Interviewer: The target is Migration and invasion enhancer 1 from Culex, possibly a single domain of it: MEESAASSTQSHPVRVDIEYCTVCNSKPQCVELSRLIEERVPGAQVTCKTGRRGTFEVQINETLVHSKLGSMAFPDYEAVVENVQAAAAGKPVNKVKEQPITDCVIQ

The starting binder is a nanobody of 116 residues: EVQLVESGGGLVQPGRSLTLSCAASGFSWEEFIMGWYRQAPGKQRELVAAIFDEEEYLADSVKGRFTISRDNAKNSIYLQMNSLRPEDTALYYCAALDLISHSKYWGQGTQVTVSS

A model of the two together, with the target as the first chain:
């Protein structure tokens, strides 16, 4: 019998490190993004770490692909997944687009 | 209630300078990332600069020409725009991102036009 389907496509482990702000209620975003990555890229190692205030910084194999401090936004989750898939296939990763701006008519 | 009011826009010749101001009220500086966006005609709004605590971010297209600063005593942020180019022509918006609720607030914008 062959091994599980998780090993059928040999790829290098992908490490995803997400630094998030402890006091900014950003842990739910980290958890949701982690769940999506692990569902779509079995074998990816995703770590949510607390860090500096104002952060939600996503690194894939030590390459920074998104910075909340530098974009004023959370990342587009699908774009992050696509980069993790590329890394698992041995391809380069790129900066992730942020979610489209939806104007809030407050003022 | 969070309120953001921009000022300082205008018509200037290429190579000149302008300083934009954003007066903010209704929040604590420690809770918000503040920034400047711009929207040129027919284009999507883009982030130009952001400031939080001691960290500042600038878009590649403006690095070396623009700076962002904050004056906590006046509850204001500023965008210093030097060496202005026609492609800097846009409606400039002050923005605030609430780090707790994740809501983003916008001012009404101030027009900057760079033309001969």
């Amino acid at each position: 019998m062959e091994e599980s389907a998780a090993s059928s496509t040999q790829s290098h482990p992908v490490r995803v490190d997400i630094e998030y702000c402890t006091v900014c209620n950003s842990k739910p975003q980290c958890v949701e993004l982690s769940r999506l990555i692990e569902e779509r890229v079995p074998g990816a190692q995703v770590t949510c770490k607390t860090g500096r205030r104002g952060t939600f910084e996503v690194q894939i194999n030590e390459t920074l692909v998104h910075s909340k401090l530098g974009s004023m936004a959370f990342p587009d989750y699908e774009a992050v997944v696509e980069n993790v898939q590329a890394a698992a296939a041995g391809k380069p990763v790129n900066k992730v687009k942020e979610q489209p701006i939806t104007d809030c008519v407050i003022q | 209630e969070v309120q953001l009011v921009e000022s300082g826009g205008g018509l200037v010749q290429p190579g000149r300078s302008l300083t934009l101001s954003c007066a903010a009220s209704g929040f604590s500086w420690e809770e918000f990332i503040m920034g400047w966006y711009r929207q040129a005609p027919g284009k999507q709004r883009e982030l130009v600069a952001a400031i939080f605590d001691e960290e500042e971010y600038l878009a590649d297209s403006v690095k070396g020409r623009f700076t962002i600063s904050r004056d906590n005593a006046k509850n204001s942020i500023y965008l210093q725009m030097n060496s202005l180019r026609p492609e800097d022509t846009a409606l400039y918006y002050c923005a605030a991102l609430d780090l707790i609720s994740h809501s983003k607030y916008w001012g009404q914008g101030t027009q900057v036009t760079v033309s001969s």

Where do they meet?

Designer: Mostly on the target's loops. Target Met72 lies among binder Ile33, Tyr37, Leu47, Ala50 and Leu97. Of the binder's three recognition loops, CDR2 faces target Arg52 and Arg53, CDR1 also reaches Arg53, and CDR3 meets target Cys24, Asn25 and Phe74. Numbering runs sequentially along each chain, with no antibody scheme. Every structure and outcome here is computed, so statements about binding describe predicted interface quality, untested by experiment.

Interviewer: Each round mutates the working design, meaning the best binder so far. What happens with phenylalanine 52 to glutamate?

Designer: It is predicted to bind far more weakly. In CDR2, the phenylalanine ring rests against target Arg53 and Gly54. Glutamate might seem a natural partner for arginine, but the mutant has no reliable placement on the target. The position probably needs a nonpolar surface more than a complementary charge.

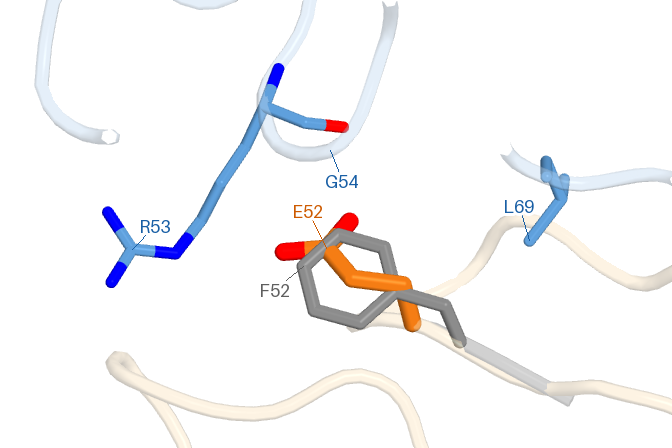
Phenylalanine 52 to glutamate, with the old side chain in gray, the new one in orange, and target Arg53, Gly54 and Leu69 in blue. The close-ups each come from a single predicted structure, whose polar contacts are dashed; the description keeps to bonds found in a majority of the models.

Interviewer: What about isoleucine 33 to proline together with leucine 97 to valine?

Designer: The pair is predicted to bind more weakly. Binder Ile33, in CDR1, touches target Leu69 and Met72, and Leu97, in CDR3, touches the same methionine. The new contacts are uncertain. Proline may distort its loop and valine may fall short, but their effects cannot be separated.

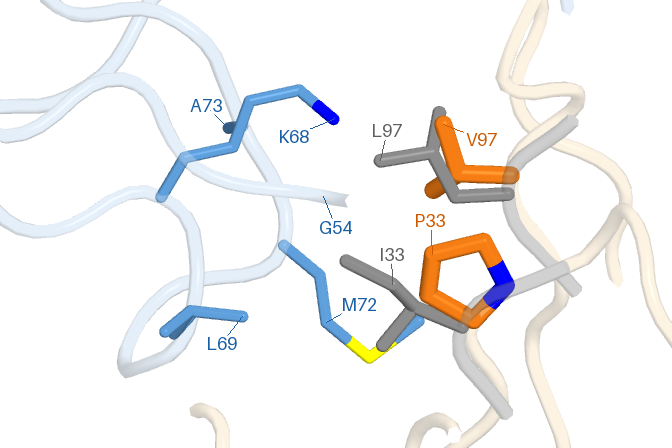
Isoleucine 33 to proline and leucine 97 to valine, near target Lys68, Leu69 and Met72.

Interviewer: And isoleucine 100 to arginine?

Designer: Predicted binding is about the same, so the starting design stays. This CDR3 isoleucine leans on target Cys24, whereas arginine only grazes Val23, Cys24 and Asn25. Binder Leu97 also picks up target Lys68. The isoleucine's contact seems dispensable.

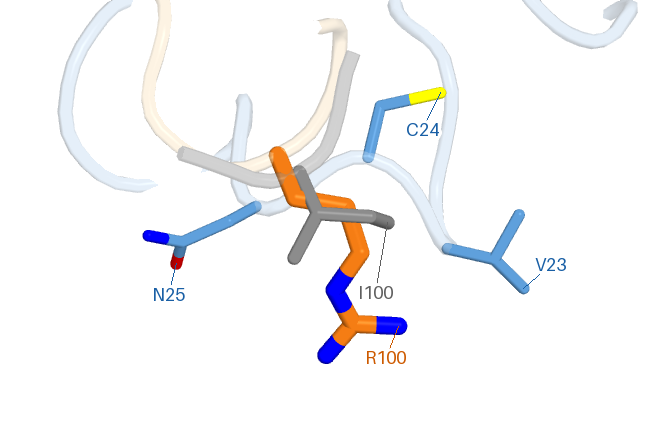
Isoleucine 100 to arginine, beside target Val23, Cys24 and Asn25.

Interviewer: How does leucine 97 to arginine fare?

Designer: That mutant is predicted to bind far more weakly. Leucine gives target Met72 a hydrophobic neighbor, and with arginine no convincing complex emerges. A long, charged side chain is probably hard to bury there.

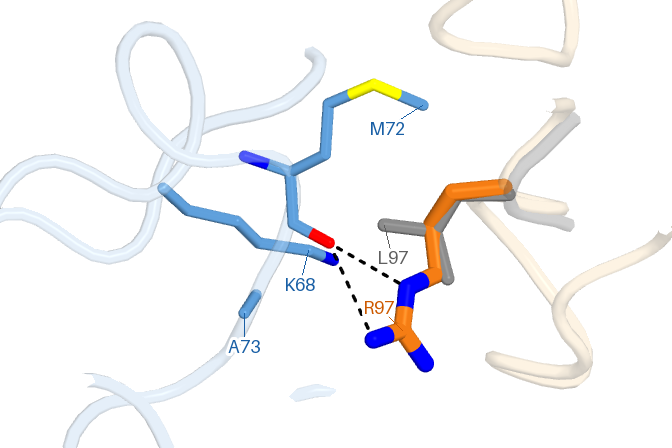
Leucine 97 to arginine, with target Lys68, Met72 and Ala73.

Interviewer: What does lysine 104 to histidine do?

Designer: It is predicted to bind more tightly and becomes the working design. The CDR3 lysine forms a hydrogen bond to the backbone of target Met72. Histidine keeps that bond and lays its ring against target Ile101, and doing both jobs is the likely advantage. Binder Leu97 gains target Lys68 too, though that also happens with arginine at 100, without an overall benefit.

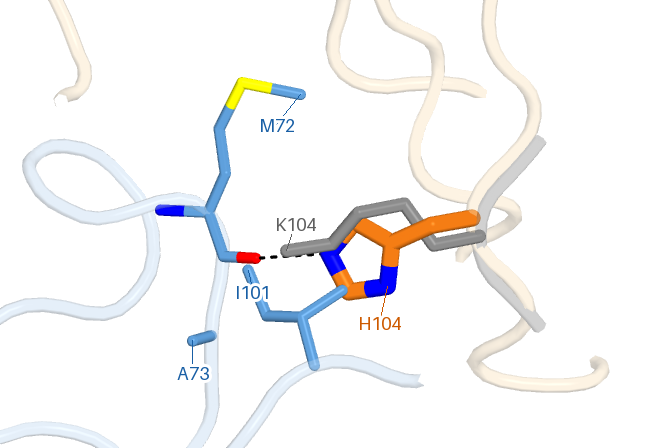
Lysine 104 to histidine, with target Met72, Ala73 and Ile101.

Interviewer: From there, what about histidine 104 to methionine?

Designer: The binder is predicted to bind more weakly. Methionine touches target Met72 but gives up the backbone hydrogen bond and the Ile101 contact, while binder Leu97 loses target Lys68. Flexible nonpolar bulk appears to be a poor substitute for the polar ring.

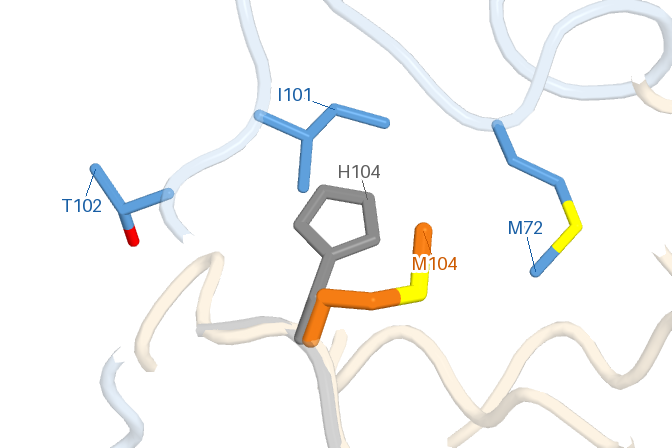
Histidine 104 to methionine, near target Met72, Ile101 and Thr102.

Interviewer: And histidine 104 to leucine?

Designer: This too is predicted to bind more weakly. Leucine retains the contact with target Ile101, but its side chain cannot hydrogen-bond to Met72. That suggests the bond matters even when the packing survives.

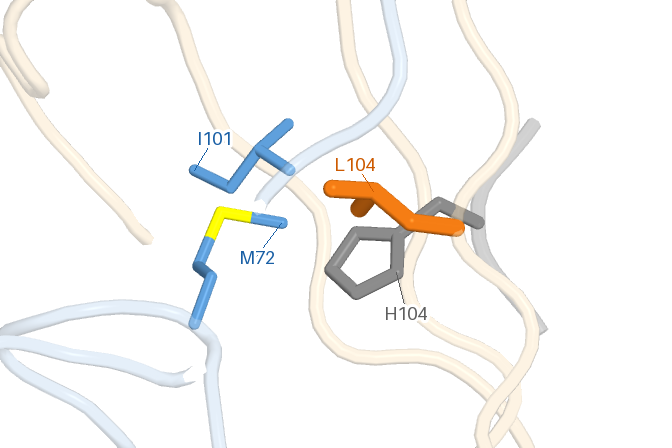
Histidine 104 to leucine, beside target Met72 and Ile101.

Interviewer: What comes of isoleucine 33 to glutamine plus histidine 102 to tyrosine?

Designer: Together they are predicted to bind more weakly. Binder Gln33 stays against target Met72 and trades packing on Leu69 for a bond to its backbone. In CDR3, His102 bonds to the backbone of target Cys24 and Asn25. Tyrosine shifts that bonding to Asn25 and Ser26, keeps the contact with Phe74 and reaches Gln29. Binder Leu97 loses target Lys68. New hydrogen bonds need not repay what they displace, though neither mutation can be blamed alone.

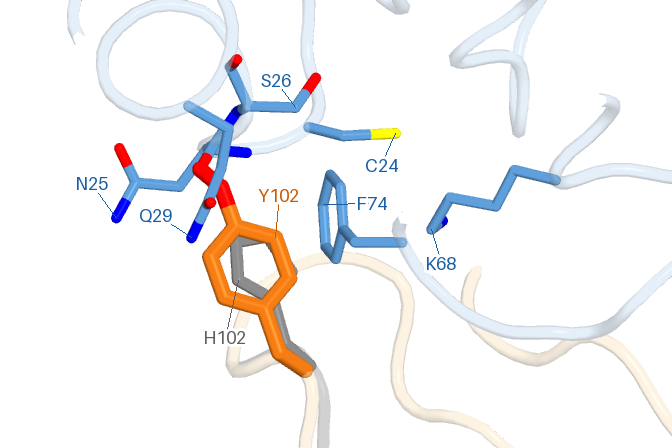
Histidine 102 to tyrosine, with target Cys24, Asn25, Ser26, Gln29 and Phe74.

Interviewer: How about histidine 104 to alanine?

Designer: It is predicted to bind far more weakly, so His104 stays. There is no dependable structure to inspect, but a methyl group cannot supply the hydrogen bond to target Met72 and is probably too short to reach Ile101.

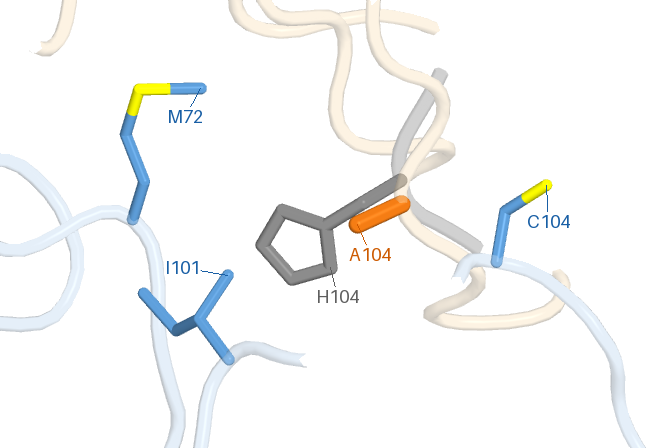
Histidine 104 to alanine, near target Met72, Ile101 and Cys104.

Interviewer: What happens with leucine 99 to tyrosine?

Designer: The mutant is predicted to bind far more weakly. This CDR3 leucine sits against target Cys24 and Gly54. Tyrosine keeps those neighbors, adds Cys21 and Arg53, and hydrogen-bonds to that arginine. Elsewhere, binder Tyr57, His102 and Tyr105 gain target Leu69, Lys68 and Val105 respectively, while binder Glu30 loses its backbone hydrogen bond to Arg53. These contacts do not explain so large a drop. A busier interface is not necessarily a better one.

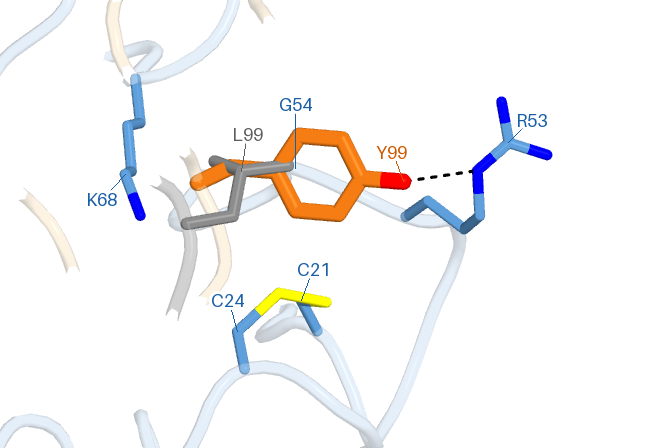
Leucine 99 to tyrosine, among target Cys21, Cys24, Arg53 and Gly54.

Interviewer: And phenylalanine 52 to leucine with histidine 104 to tyrosine?

Designer: This pair is predicted to bind more tightly, and both mutations enter the working design. Binder Leu52 keeps phenylalanine's contact with target Arg53 and adds Leu69. Binder Tyr104, another ring with a polar group, preserves the bond to target Met72 and the packing against Ile101.

Around them, binder Asp53 forms a salt bridge with target Arg53, and binder Tyr37 and Tyr105 reach target Ile101 and Val105 respectively, although Leu97 lets go of target Lys68. The gain could come from either mutation or both.

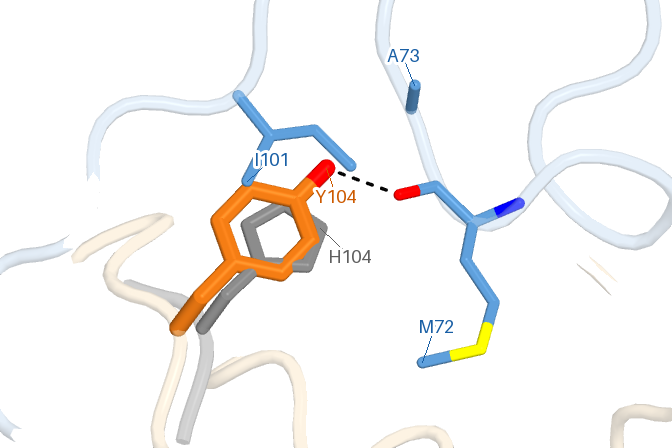
Histidine 104 to tyrosine, with target Met72, Ala73 and Ile101.

Interviewer: What does glycine 35 to leucine do?

Designer: It is predicted to bind far more weakly. This CDR1 glycine only brushes target Met72, and the leucine mutant finds no trustworthy docking position. Having no side chain may be glycine's contribution, leaving room for the methionine.

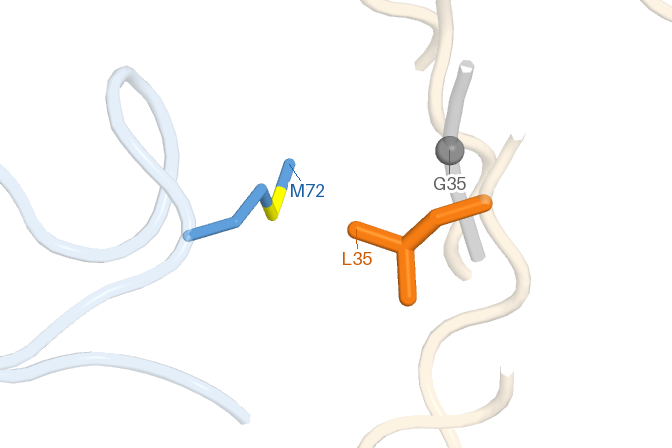
Glycine 35 to leucine, next to target Met72.

Interviewer: What about serine 103 to glycine along with tyrosine 104 to glycine?

Designer: That combination is predicted to bind far more weakly. Binder position 103 has no consistent target contact before or after. Gly104 loses tyrosine's hold on target Met72 and Ile101 and merely skims Val105, although binder Tyr37 gains a bond to the backbone of target Ser71. The missing ring is the likelier cause, given the alanine round, but adjacent glycines may also loosen CDR3.

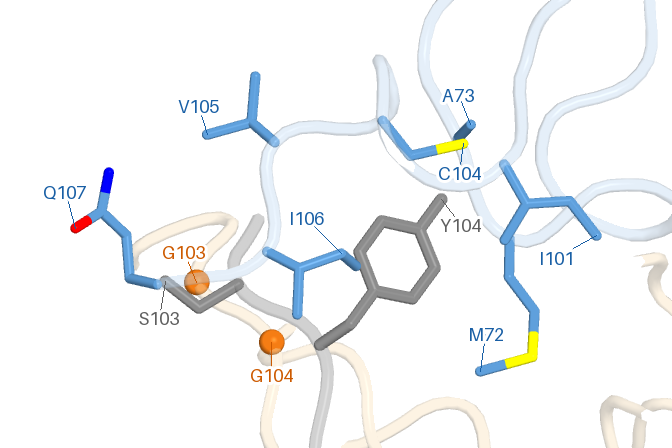
Serine 103 to glycine and tyrosine 104 to glycine, near target Met72, Ile101 and Val105.

Interviewer: How does histidine 102 to valine fare?

Designer: With valine, the design is predicted to bind more weakly. It still touches target Phe74, but histidine's hydrogen bonds to the backbone of Cys24 and Asn25 disappear. Tyrosine here also loses the Cys24 bond, so histidine's particular reach and polarity seem to suit this loop.

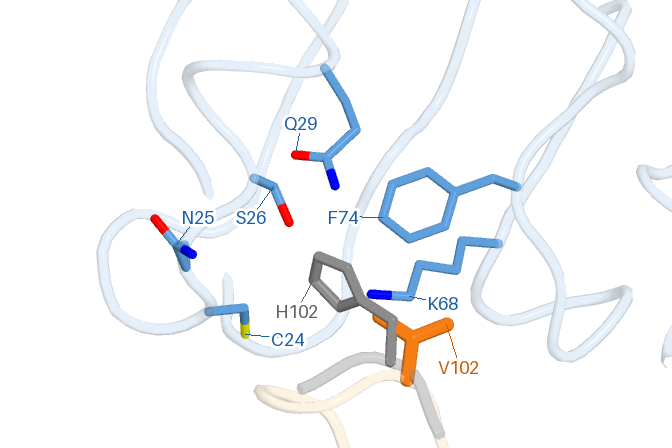
Histidine 102 to valine, with target Cys24, Asn25 and Phe74.

Interviewer: And aspartate 53 to phenylalanine?

Designer: It is predicted to bind more weakly. The CDR2 aspartate pairs its negative charge with target Arg53. Phenylalanine lies against that arginine instead, and binder Leu52 loses touch with it. The ring apparently cannot make up for the salt bridge and the neighboring packing.

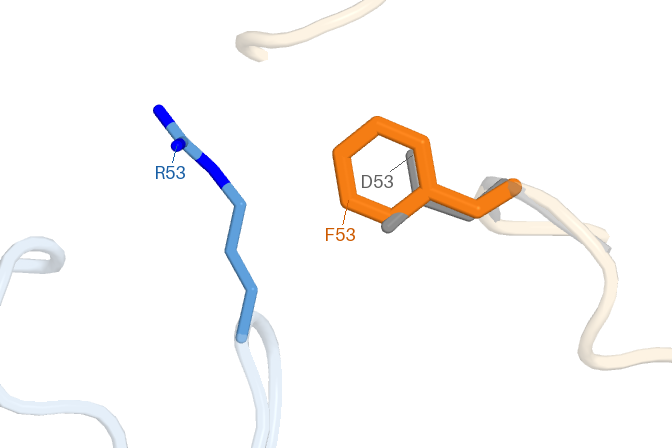
Aspartate 53 to phenylalanine, beside target Arg53.

Interviewer: What comes of leucine 52 to glutamine?

Designer: Again the mutant is predicted to bind more weakly. Glutamine keeps target Leu69 but loses Arg53. Binder Asp53 also loses its salt bridge to that arginine, though binder Glu30 now rests against it. Taken with the glutamate round, this suggests that a nonpolar residue at 52 helps seat the arginine.

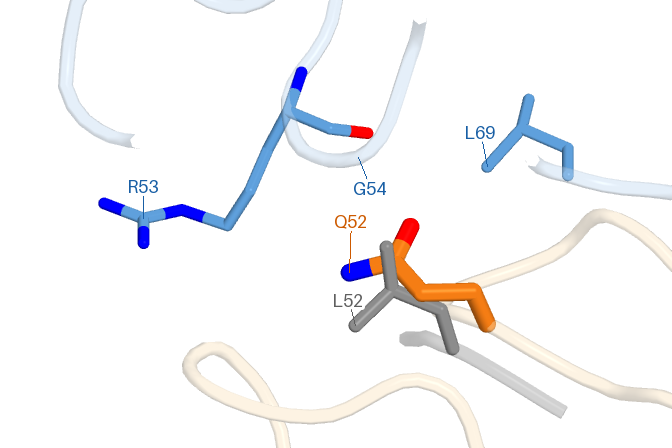
Leucine 52 to glutamine, with target Arg53, Gly54 and Leu69.

Interviewer: What happens with glutamate 55 to arginine?

Designer: It is predicted to bind more tightly and is carried forward. The CDR2 glutamate has a salt bridge with target Arg52, so the mutation brings like charges close together. Yet binder Arg55 lies against Arg52 and hydrogen-bonds to the backbone of target Arg53. Arginines can stack despite their charge, and the packing and new bond plausibly outweigh the repulsion.

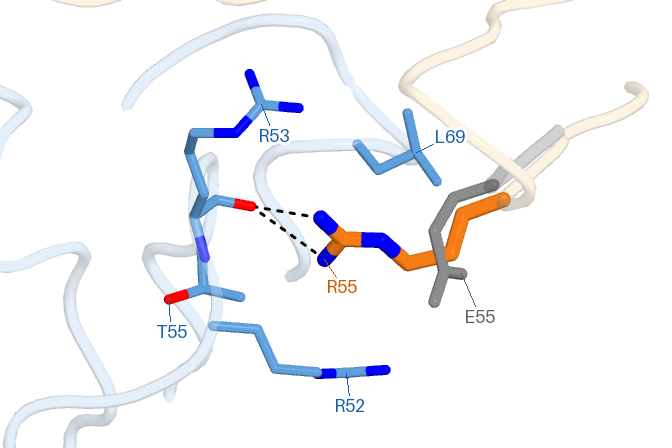
Glutamate 55 to arginine, near target Arg52, Arg53, Thr55 and Leu69.

Interviewer: Which design comes out best overall?

Designer: The one carrying phenylalanine 52 to leucine, glutamate 55 to arginine and lysine 104 to tyrosine. It is predicted to bind far more tightly than the start, with a confidently modelled interface: EVQLVESGGGLVQPGRSLTLSCAASGFSWEEFIMGWYRQAPGKQRELVAAILDEREYLADSVKGRFTISRDNAKNSIYLQMNSLRPEDTALYYCAALDLISHSYYWGQGTQVTVSS

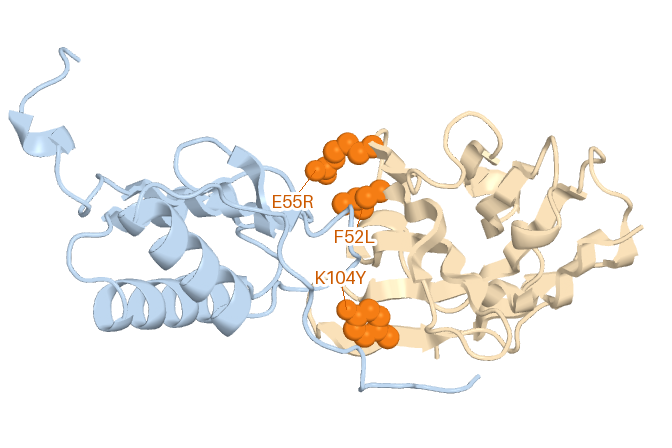
The whole final complex, with the target in pale blue, the binder in pale orange, and side chains that differ from the start as orange spheres.

Interviewer: So what does this target want from a binder?

Designer: The predictions favor a hydrophobic pocket for target Met72, lined by binder Ile33, Tyr37, Leu47, Ala50 and Leu97, with Gly35 left small. At binder position 104 they favor a polar ring, histidine or tyrosine, that bonds to the Met72 backbone while covering target Ile101. Near target Cys24 they prefer binder Leu99 and His102, while position 100 tolerates arginine.

Facing the target's arginines, they favor a nonpolar residue at binder position 52, aspartate at 53 for the salt bridge, and arginine at 55 reaching the backbone. They disfavor arginine at 97, bulk at 35, tyrosine at 99, polar residues at 52, valine at 102, and small or purely nonpolar side chains at 104. Charge matching alone is a poor guide here, since the favored side chains are those whose shape and hydrogen bonding also fit.